User: The target is an IS200/IS605 family transposase from Leptotrichiaceae. How does my starting minibinder sit on it?

Target: MEIYGNNHSVFALYYQLVLVTKNRNQIFNEEITRYAMDKFSELSKNYLIELYDHSYEKDHIHIKFKAHPKSEISKFINAYKSATSRLIKKEFDYVTPQLDDGGLWEKTYFLITEGVPSQDMINHYIKTKIKCNIIDHDCSCYGCKE

Starting design: DDLEFLLELLDDQIEDVKNSDFTPEYQRQFKSNTANFMLDSIADYDDDEDKELVAEIKAKVAKLLQ

Predicted starting complex, target first:
């Protein structure tokens, strides 16, 4: 888990998202999943969200992404679910009959933070802020090069 | 309707960038990302009944990029 930062903040916000198909319909294959992940990457750019891993089974996708303190995660997830439900059915017209002309996704989604807080990372940040008044990513006086 | 959803999303993103305190460079990137997503998403909507909404989306994208 990498820490990110800008002039005002240092953060590491990692999430896992599971989206399940409505009624566990057996929809996803390699081609549909690739399309869905392309749409994830395209839409997420305006939400300060970055996809870094995914997996799928026929009835769900599991998405790992990192976010920013300003990311409107719920707004993004809802836009993504709505967009892919419409766009996937249009792009792969054989999907629509499998859904009984309904939506692609179950109403709910599962979202959880990822990672165990590292005391070493916290202590390193505290130590460098106190000792090295010039806190940047180039500080080599400690193990911040990890 | 699928195109009506995309138009609503486009309108929302136009409002977000308008009301933003983004730098000019990030505003430009935000607008480019919006445009690319919209044009890619509507590429396959070529039916006669879709023409009006497709044209409206394209017009708004063009205006956004000015």
């Amino acid at each position: 888990m990498e820490i990110y930062g800008n002039n005002h903040s240092v953060f590491a916000l990692y999430y896992q998202l599971v989206l399940v198909t409505k009624n566990r319909n057996q929809i996803f294959n390699e081609e549909i999943t690739r399309y869905a992940m392309d749409k994830f990457s395209e839409l997420s750019k305006n939400y300060l969200i970055e996809l870094y891993d995914h997996s799928y089974e026929k009835d769900h996708i599991h998405i790992k992404f990192k976010a920013h303190p300003k990311s409107e995660i719920s707004k993004f997830i809802n836009a993504y679910k709505s967009a892919t439900s419409r766009l996937i059915k249009k792009e792969f017209d054989y999907v629509t009959p499998q859904l009984d002309d309904g939506g692609l996704w179950e109403k709910t989604y599962f979202l959880i933070t990822e990672g165990v807080p590292s005391q070493d990372m916290i202590n390193h940040y505290i130590k460098t802020k106190i000792k090295c008044n010039i806190i940047d990513h180039d500080c080599s006086c400690y193990g911040c090069k990890e | 309707d699928d195109l009506e959803f995309l138009l609503e999303l486009l309108d929302d993103q136009i409002e977000d960038v308008k009301n933003s305190d983004f730098t000019p460079e990030y505003q430009r990137q935000f607008k480019s990302n919006t445009a690319n997503f919209m044009l890619d998403s509507i590429a396959d909507y070529d039916d006669d009944e879709d023409k009006e909404l497709v044209a409206e989306i394209k017009a708004k994208v063009a205006k956004l990029l000015q």

Advisor: All structures and binding effects here are computed, not measured. The binder lays two helices against a largely helical surface. On its first helix, Phe5 rests against target Ser82, Ala83 and Arg86, while Asp2 forms a salt bridge with target Arg86, and Asp12 and Asp16 pair with target Lys75.

On the binder's second helix, Phe30, Asn33 and Thr34 hydrogen bond to target Asn46, and Phe37 covers target Glu42 and Leu43. This design is the first incumbent, the one to beat.

User: What does Y45F do?

Advisor: The design is predicted to bind more tightly and becomes the incumbent. In a binder loop, Tyr45 lies against target Lys90. Phenylalanine keeps that contact and adds target Leu87, suggesting that a ring without the hydroxyl better suits this nonpolar patch.

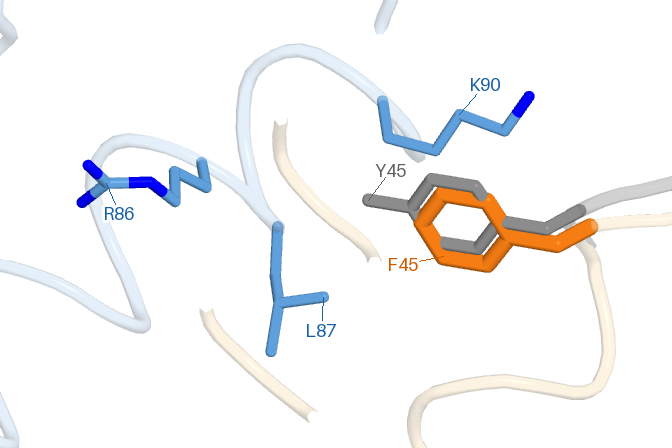
Y45F beside target Arg86, Leu87 and Lys90, with the old side chain gray, the new one orange and target residues blue. These views use one predicted model apiece and draw its polar contacts as dashes; the text goes by what most predictions agree on, which may be fewer bonds.

User: What about F5W+Y26L?

Advisor: Predicted binding is weaker, so the incumbent stays. Tryptophan enlarges the ring facing target Ser82, Ala83 and Arg86, while leucine removes the ring against target Leu48. Either could spoil the fit, but the new pose is too uncertain to tell.

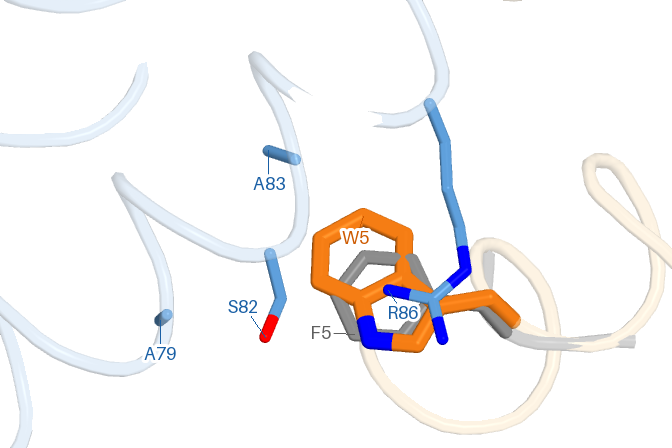
F5W beside target Ala79, Ser82, Ala83 and Arg86.

User: And F5Y+Y26P+N33S+F45S?

Advisor: By the model, this design is far less likely to bind. It has no reliable placement. Proline may disrupt the second helix, and the small serines may forfeit contacts with target Lys45, Asn46, Leu87 and Lys90, but no mutation can be singled out.

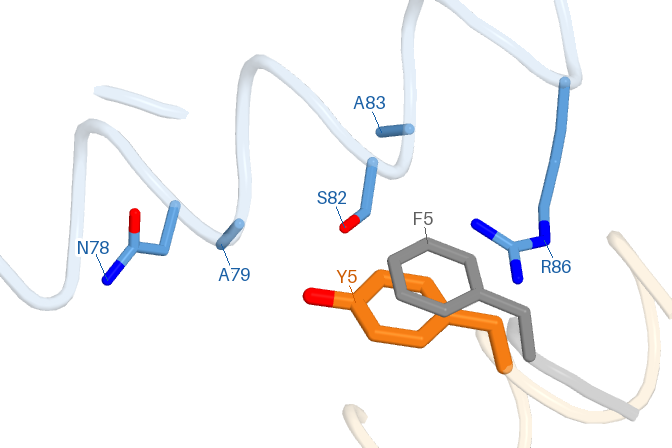
F5Y laid onto the earlier pose, near target Asn78, Ala79, Ser82, Ala83 and Arg86.

User: How does F30Y fare?

Advisor: It is predicted to bind more weakly. Both rings lie against target Asn46, the backbone hydrogen bond persists, and binder Gln13 even gains a hydrogen bond to the same asparagine. These contacts do not explain the decline.

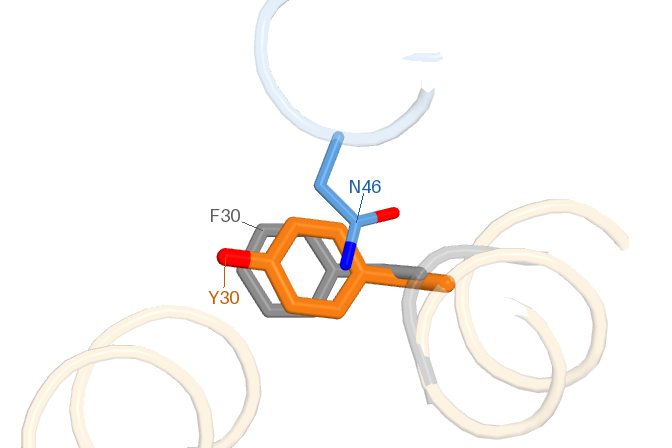
F30Y beside target Asn46.

User: What happens with D1H+L9F+Y26Q+D40P?

Advisor: Modelled binding is much weaker, with no dependable pose. Binder Leu9 only grazes target Leu43, Tyr47 and Ala79, though that need not mean a ring fits. Proline removes the charge that binder Asp40 pairs with target Lys39 and may also distort the helix.

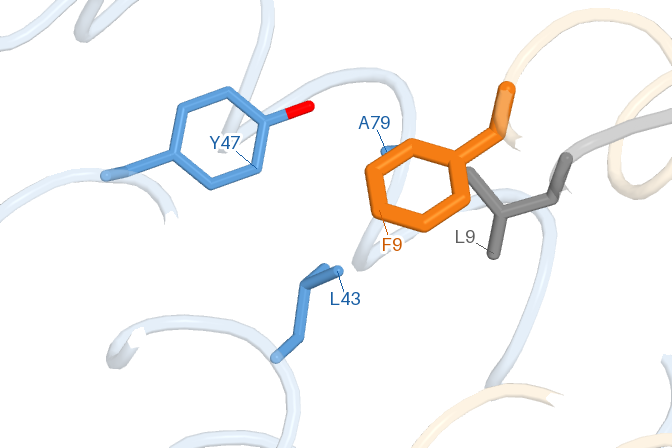
L9F beside target Leu43, Tyr47 and Ala79.

User: And L6M+F37Y+D40S+D47E?

Advisor: The model makes binding far less likely and leaves the pose unresolved. Possible costs include a new hydroxyl on the ring covering target Glu42 and Leu43, and the loss of an acidic partner for target Lys39.

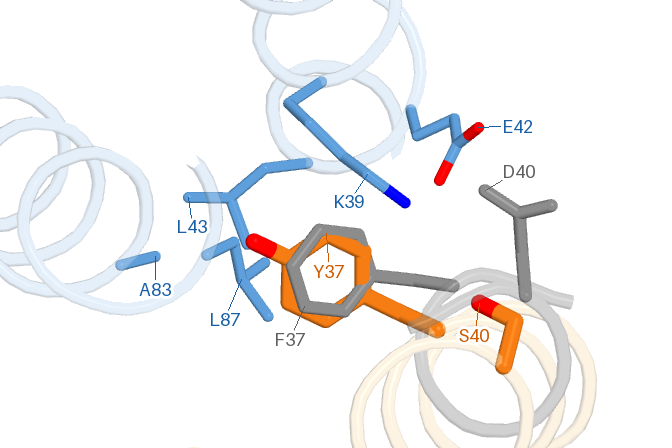
F37Y and D40S near target Lys39, Glu42, Leu43, Ala83 and Leu87.

User: What does Q13L+D44L do?

Advisor: Tighter binding is predicted, and both mutations join Y45F in the incumbent. Where binder Gln13 only brushes the surface, Leu13 settles against target Asn46 and Tyr47. Binder Asp44 sits near the like charge of target Glu91, whereas Leu44 contacts both that residue and target Lys90.

Better packing and less repulsion could each contribute. Elsewhere, binder Asp21 gains a salt bridge to target Lys70, and binder Ser41 loses its hydrogen bond to target Lys39.

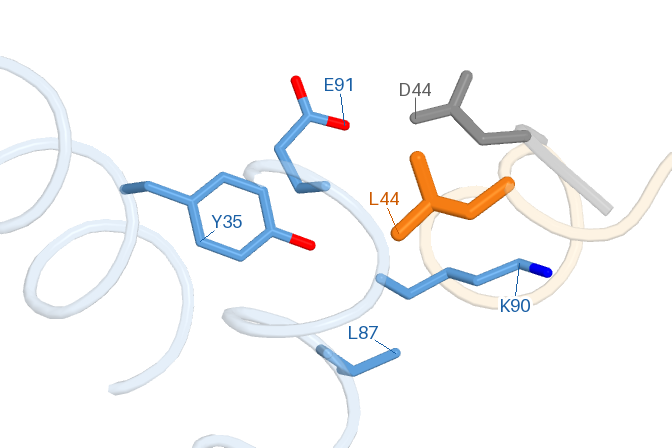
D44L beside target Tyr35, Leu87, Lys90 and Glu91.

User: How about F5Y+F45Y?

Advisor: This design is predicted to bind far more weakly. Each mutation adds just a hydroxyl, one near target Ala83 and the other near target Lys90. Burying a polar group without a partner may be costly, though no trustworthy pose confirms that here.

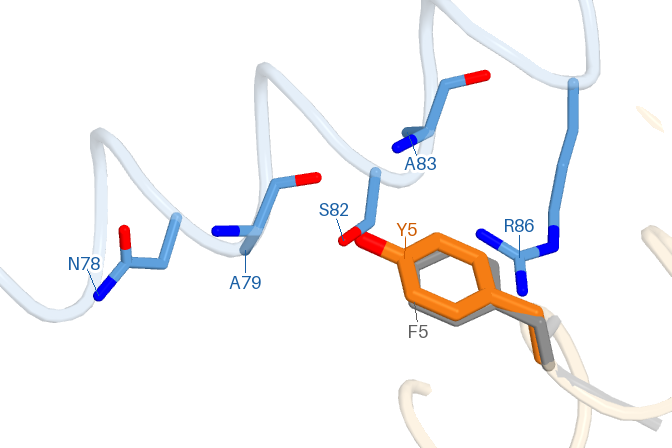
F5Y laid onto the earlier pose, near target Asn78, Ala79, Ser82, Ala83 and Arg86.

User: And F5R+L13K+D40A+D47P?

Advisor: Binding becomes much less likely, by the model, and the placement is uncertain. Two hydrophobic contact residues on the first helix turn positive. That plausibly sacrifices packing, and binder Arg5 could also repel target Arg86.

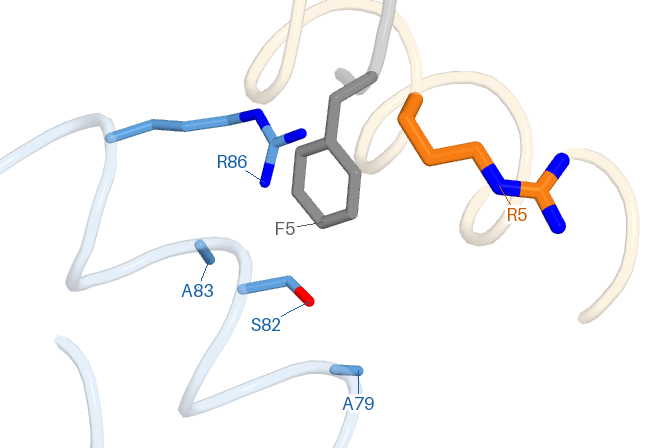
F5R laid onto the earlier pose, near target Ala79, Ser82, Ala83 and Arg86.

User: What does L6F do by itself?

Advisor: It greatly weakens predicted binding, so the incumbent stands. Binder Leu6, on the first helix, makes only glancing contact with target Leu87. A ring offers more surface, but this design has no clear pose, and the contacts give no explanation.

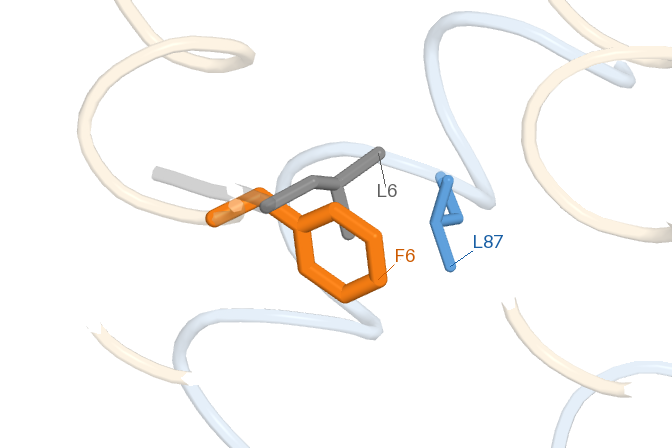
L6F laid onto the earlier pose, near target Leu87.

User: What about F5K+D40E?

Advisor: The model finds this pair far less likely to bind and cannot place the binder reliably. Lysine trades aromatic packing for a positive charge near target Arg86, while glutamate keeps a negative charge near target Glu42. Both could be unfavorable.

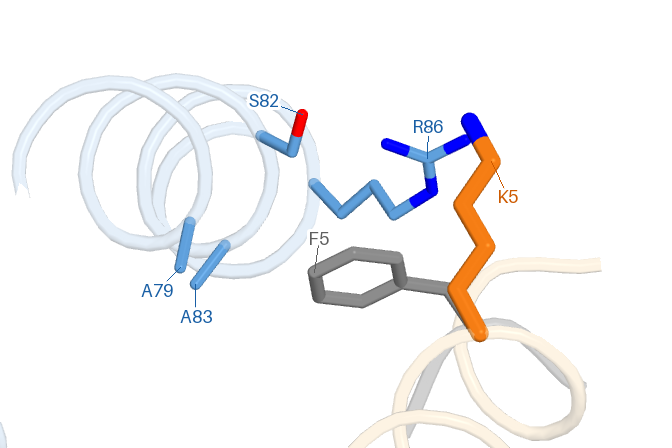
F5K laid onto the earlier pose, near target Ala79, Ser82, Ala83 and Arg86.

User: And L6F+D11N+Y26Q+T34A?

Advisor: This design is predicted to bind much more tightly, and all four mutations enter the incumbent. Binder Phe6 now nestles against target Ala83, Arg86 and Leu87, where leucine hardly reaches. Binder Ala34 hydrogen bonds to target Asn46 through its backbone, so a bond survives without threonine's hydroxyl. Binder Gln26 gives up tyrosine's contacts with target Lys45 and Leu48, and position 11 has no lasting contact either way.

Since L6F alone is strongly disfavored, any benefit from the ring seems to depend on one or more of its companions.

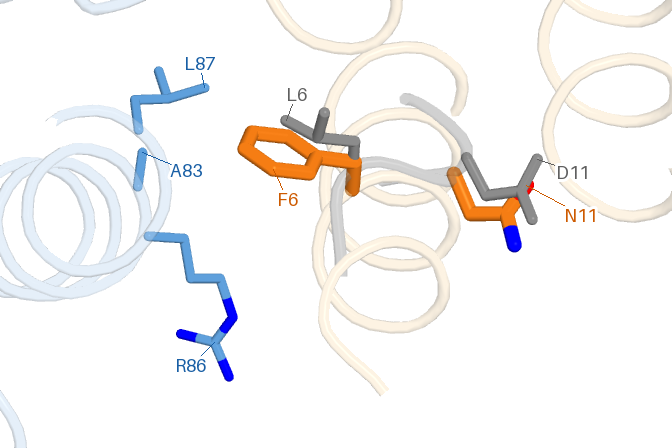
L6F and D11N, with target Ala83, Arg86 and Leu87.

User: How does D12E+S32A fare?

Advisor: Computed binding is far weaker, and the pose shifts. Binder Glu12 loses aspartate's faint contact with target Lys75, while position 32 has no steady partner before or after. Such small local changes do not account for the drop.

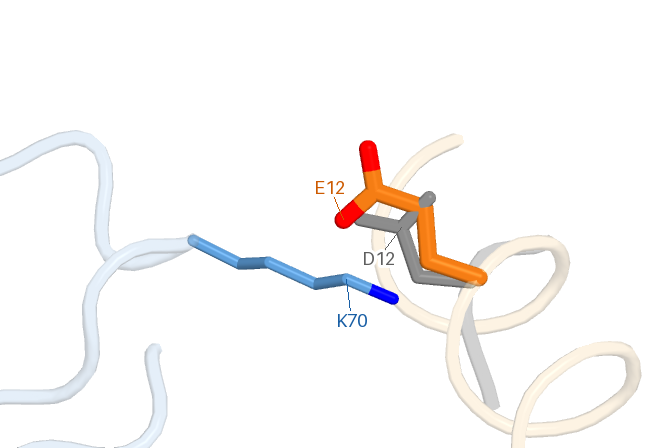
D12E with target Lys70, the old binder laid onto the new pose.

User: What happens with F6L+F30Y+A34T+F45Y?

Advisor: The design is less likely to bind, by the model. Returning to binder Leu6 gives up the ring's broad contact with target Ala83, Arg86 and Leu87, while the other mutated positions keep their partners. Gains elsewhere, including a salt bridge from binder Asp40 to target Lys39, do not compensate. The lost packing may matter, but both tyrosines are also disfavored in earlier single comparisons.

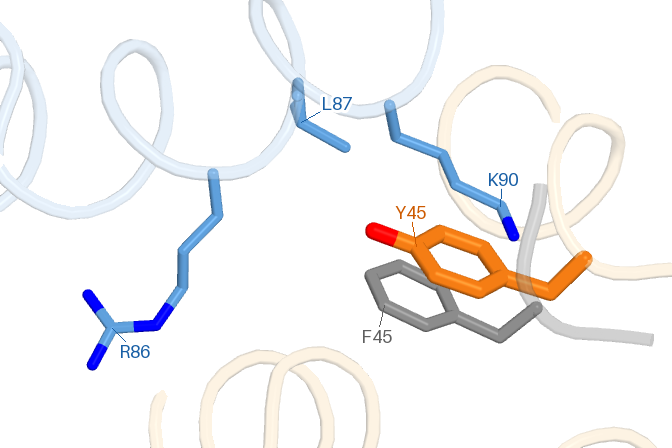
F45Y beside target Arg86, Leu87 and Lys90.

User: And D2Y+F5W+N33H+F45E?

Advisor: Much weaker binding is predicted, without a credible pose. The binder loses the aspartate that pairs with target Arg86 and the ring against target Lys90, while taking on bulk near target Ala83 and Lys45. Any attraction between binder Glu45 and target Lys90 is apparently insufficient.

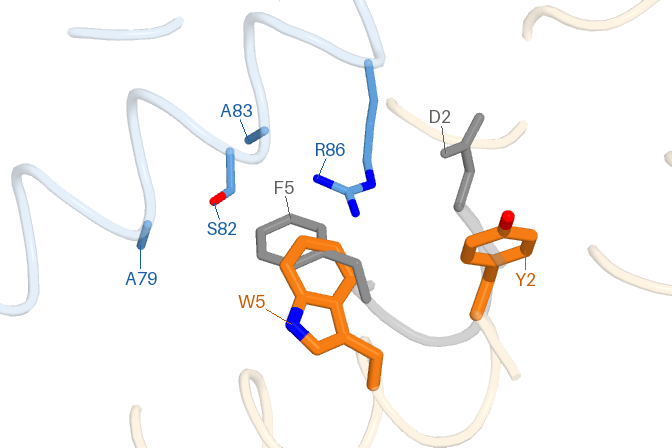
F5W and D2Y laid onto the earlier pose, near target Ala79, Ser82, Ala83 and Arg86.

User: What does D1S+K18E do?

Advisor: By the model, it makes binding far less likely. Neither binder position, at the chain's start or on the first helix, holds a steady target contact before or after. The cause is unclear, though altered charge or helix stability is possible.

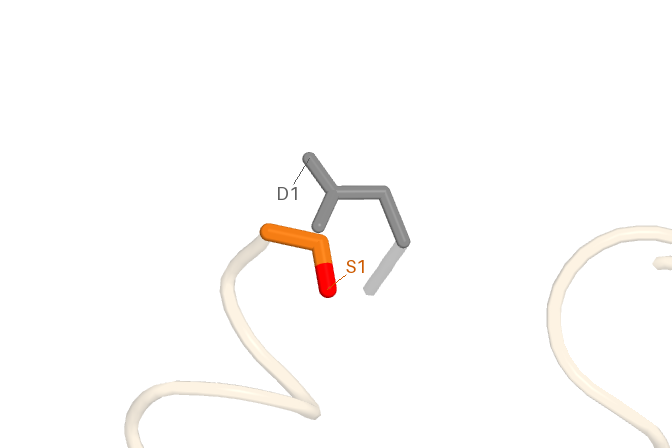
D1S, with no target residue close enough to draw.

User: How about D12E+L13M+D16T+L44K?

Advisor: Predicted binding is about the same, and the incumbent stays. Binder Lys44 gains a salt bridge to target Glu91. Meanwhile, binder positions 12 and 16 lose touch with target Lys75, and Met13 keeps target Asn46 but lets go of Tyr47. The gains and losses may cancel.

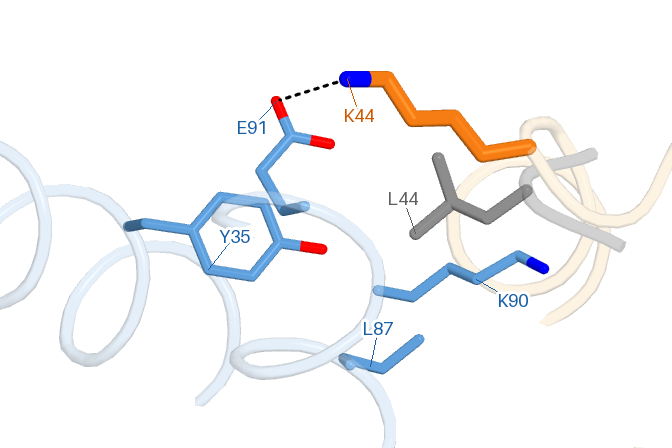
L44K beside target Tyr35, Leu87, Lys90 and Glu91.

User: What does F30Y do on this incumbent?

Advisor: It is predicted to bind far more weakly. Binder Phe30 lies against target Asn46 and bonds to it through the backbone, but the tyrosine variant cannot be placed with confidence. The hydroxyl seems unwelcome in both backgrounds where it is tested alone.

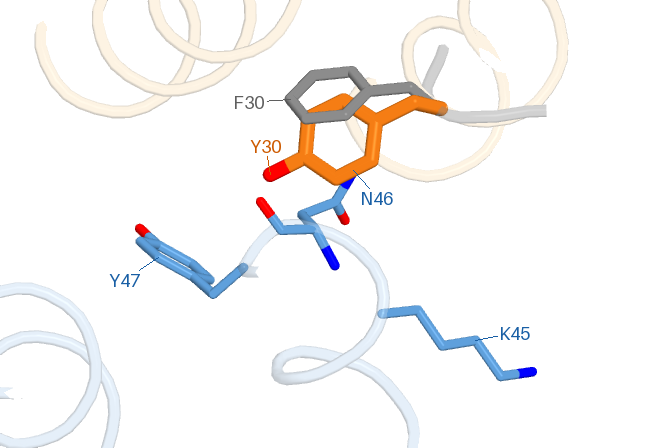
F30Y laid onto the earlier pose, near target Lys45, Asn46 and Tyr47.

User: And N33F?

Advisor: This design is much less likely to bind, by the model. Binder Asn33 sits against target Lys45, and a large hydrophobic ring may suit those polar surroundings poorly. With no settled pose, that remains an inference.

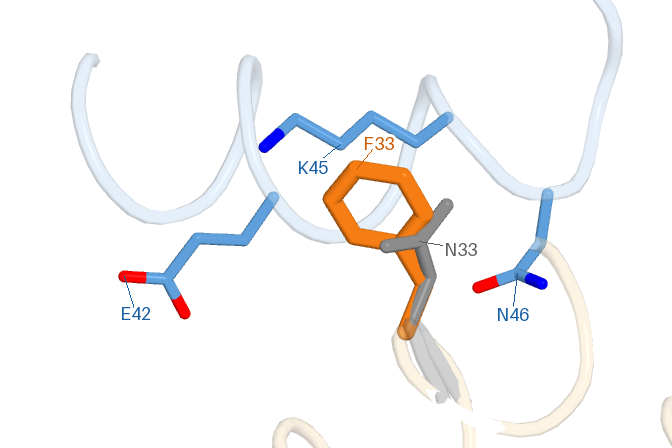
N33F laid onto the earlier pose, near target Glu42, Lys45 and Asn46.

User: Which design is best overall?

Advisor: The incumbent carrying L6F+D11N+Q13L+Y26Q+T34A+D44L+Y45F. It is predicted to bind much more tightly than the start, with a confidently modelled interface.

Final design: DDLEFFLELLNDLIEDVKNSDFTPEQQRQFKSNAANFMLDSIALFDDDEDKELVAEIKAKVAKLLQ

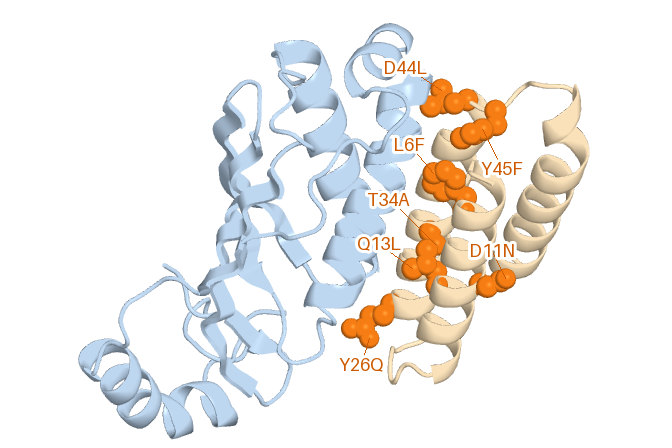
The final complex, with the target pale blue, the binder pale orange and side chains that differ from the start as orange spheres.

User: What does this target want from a binder?

Advisor: The predictions favor hydrophobic packing at two patches. Around target Ala83, Arg86, Leu87 and Lys90, they favor binder Phe5 and Phe45, with Phe6 helping only in combination. Around target Leu43, Asn46 and Tyr47, the favored binder presents Leu13, Phe30 and Phe37, with backbone hydrogen bonds from Phe30 and Ala34 and a small polar residue at 33.

The favored binder also keeps Asp2, Asp16 and Asp21 opposite target Arg86, Lys75 and Lys70, respectively. Near target Glu91, binder position 44 appears better served by leucine, or perhaps lysine, than by an acid.

The predictions argue against tyrosine at binder positions 30 and 45 and phenylalanine at 33. Designs that replace binder Phe5 or put proline in the second helix also fare poorly, though those mutations always come with others.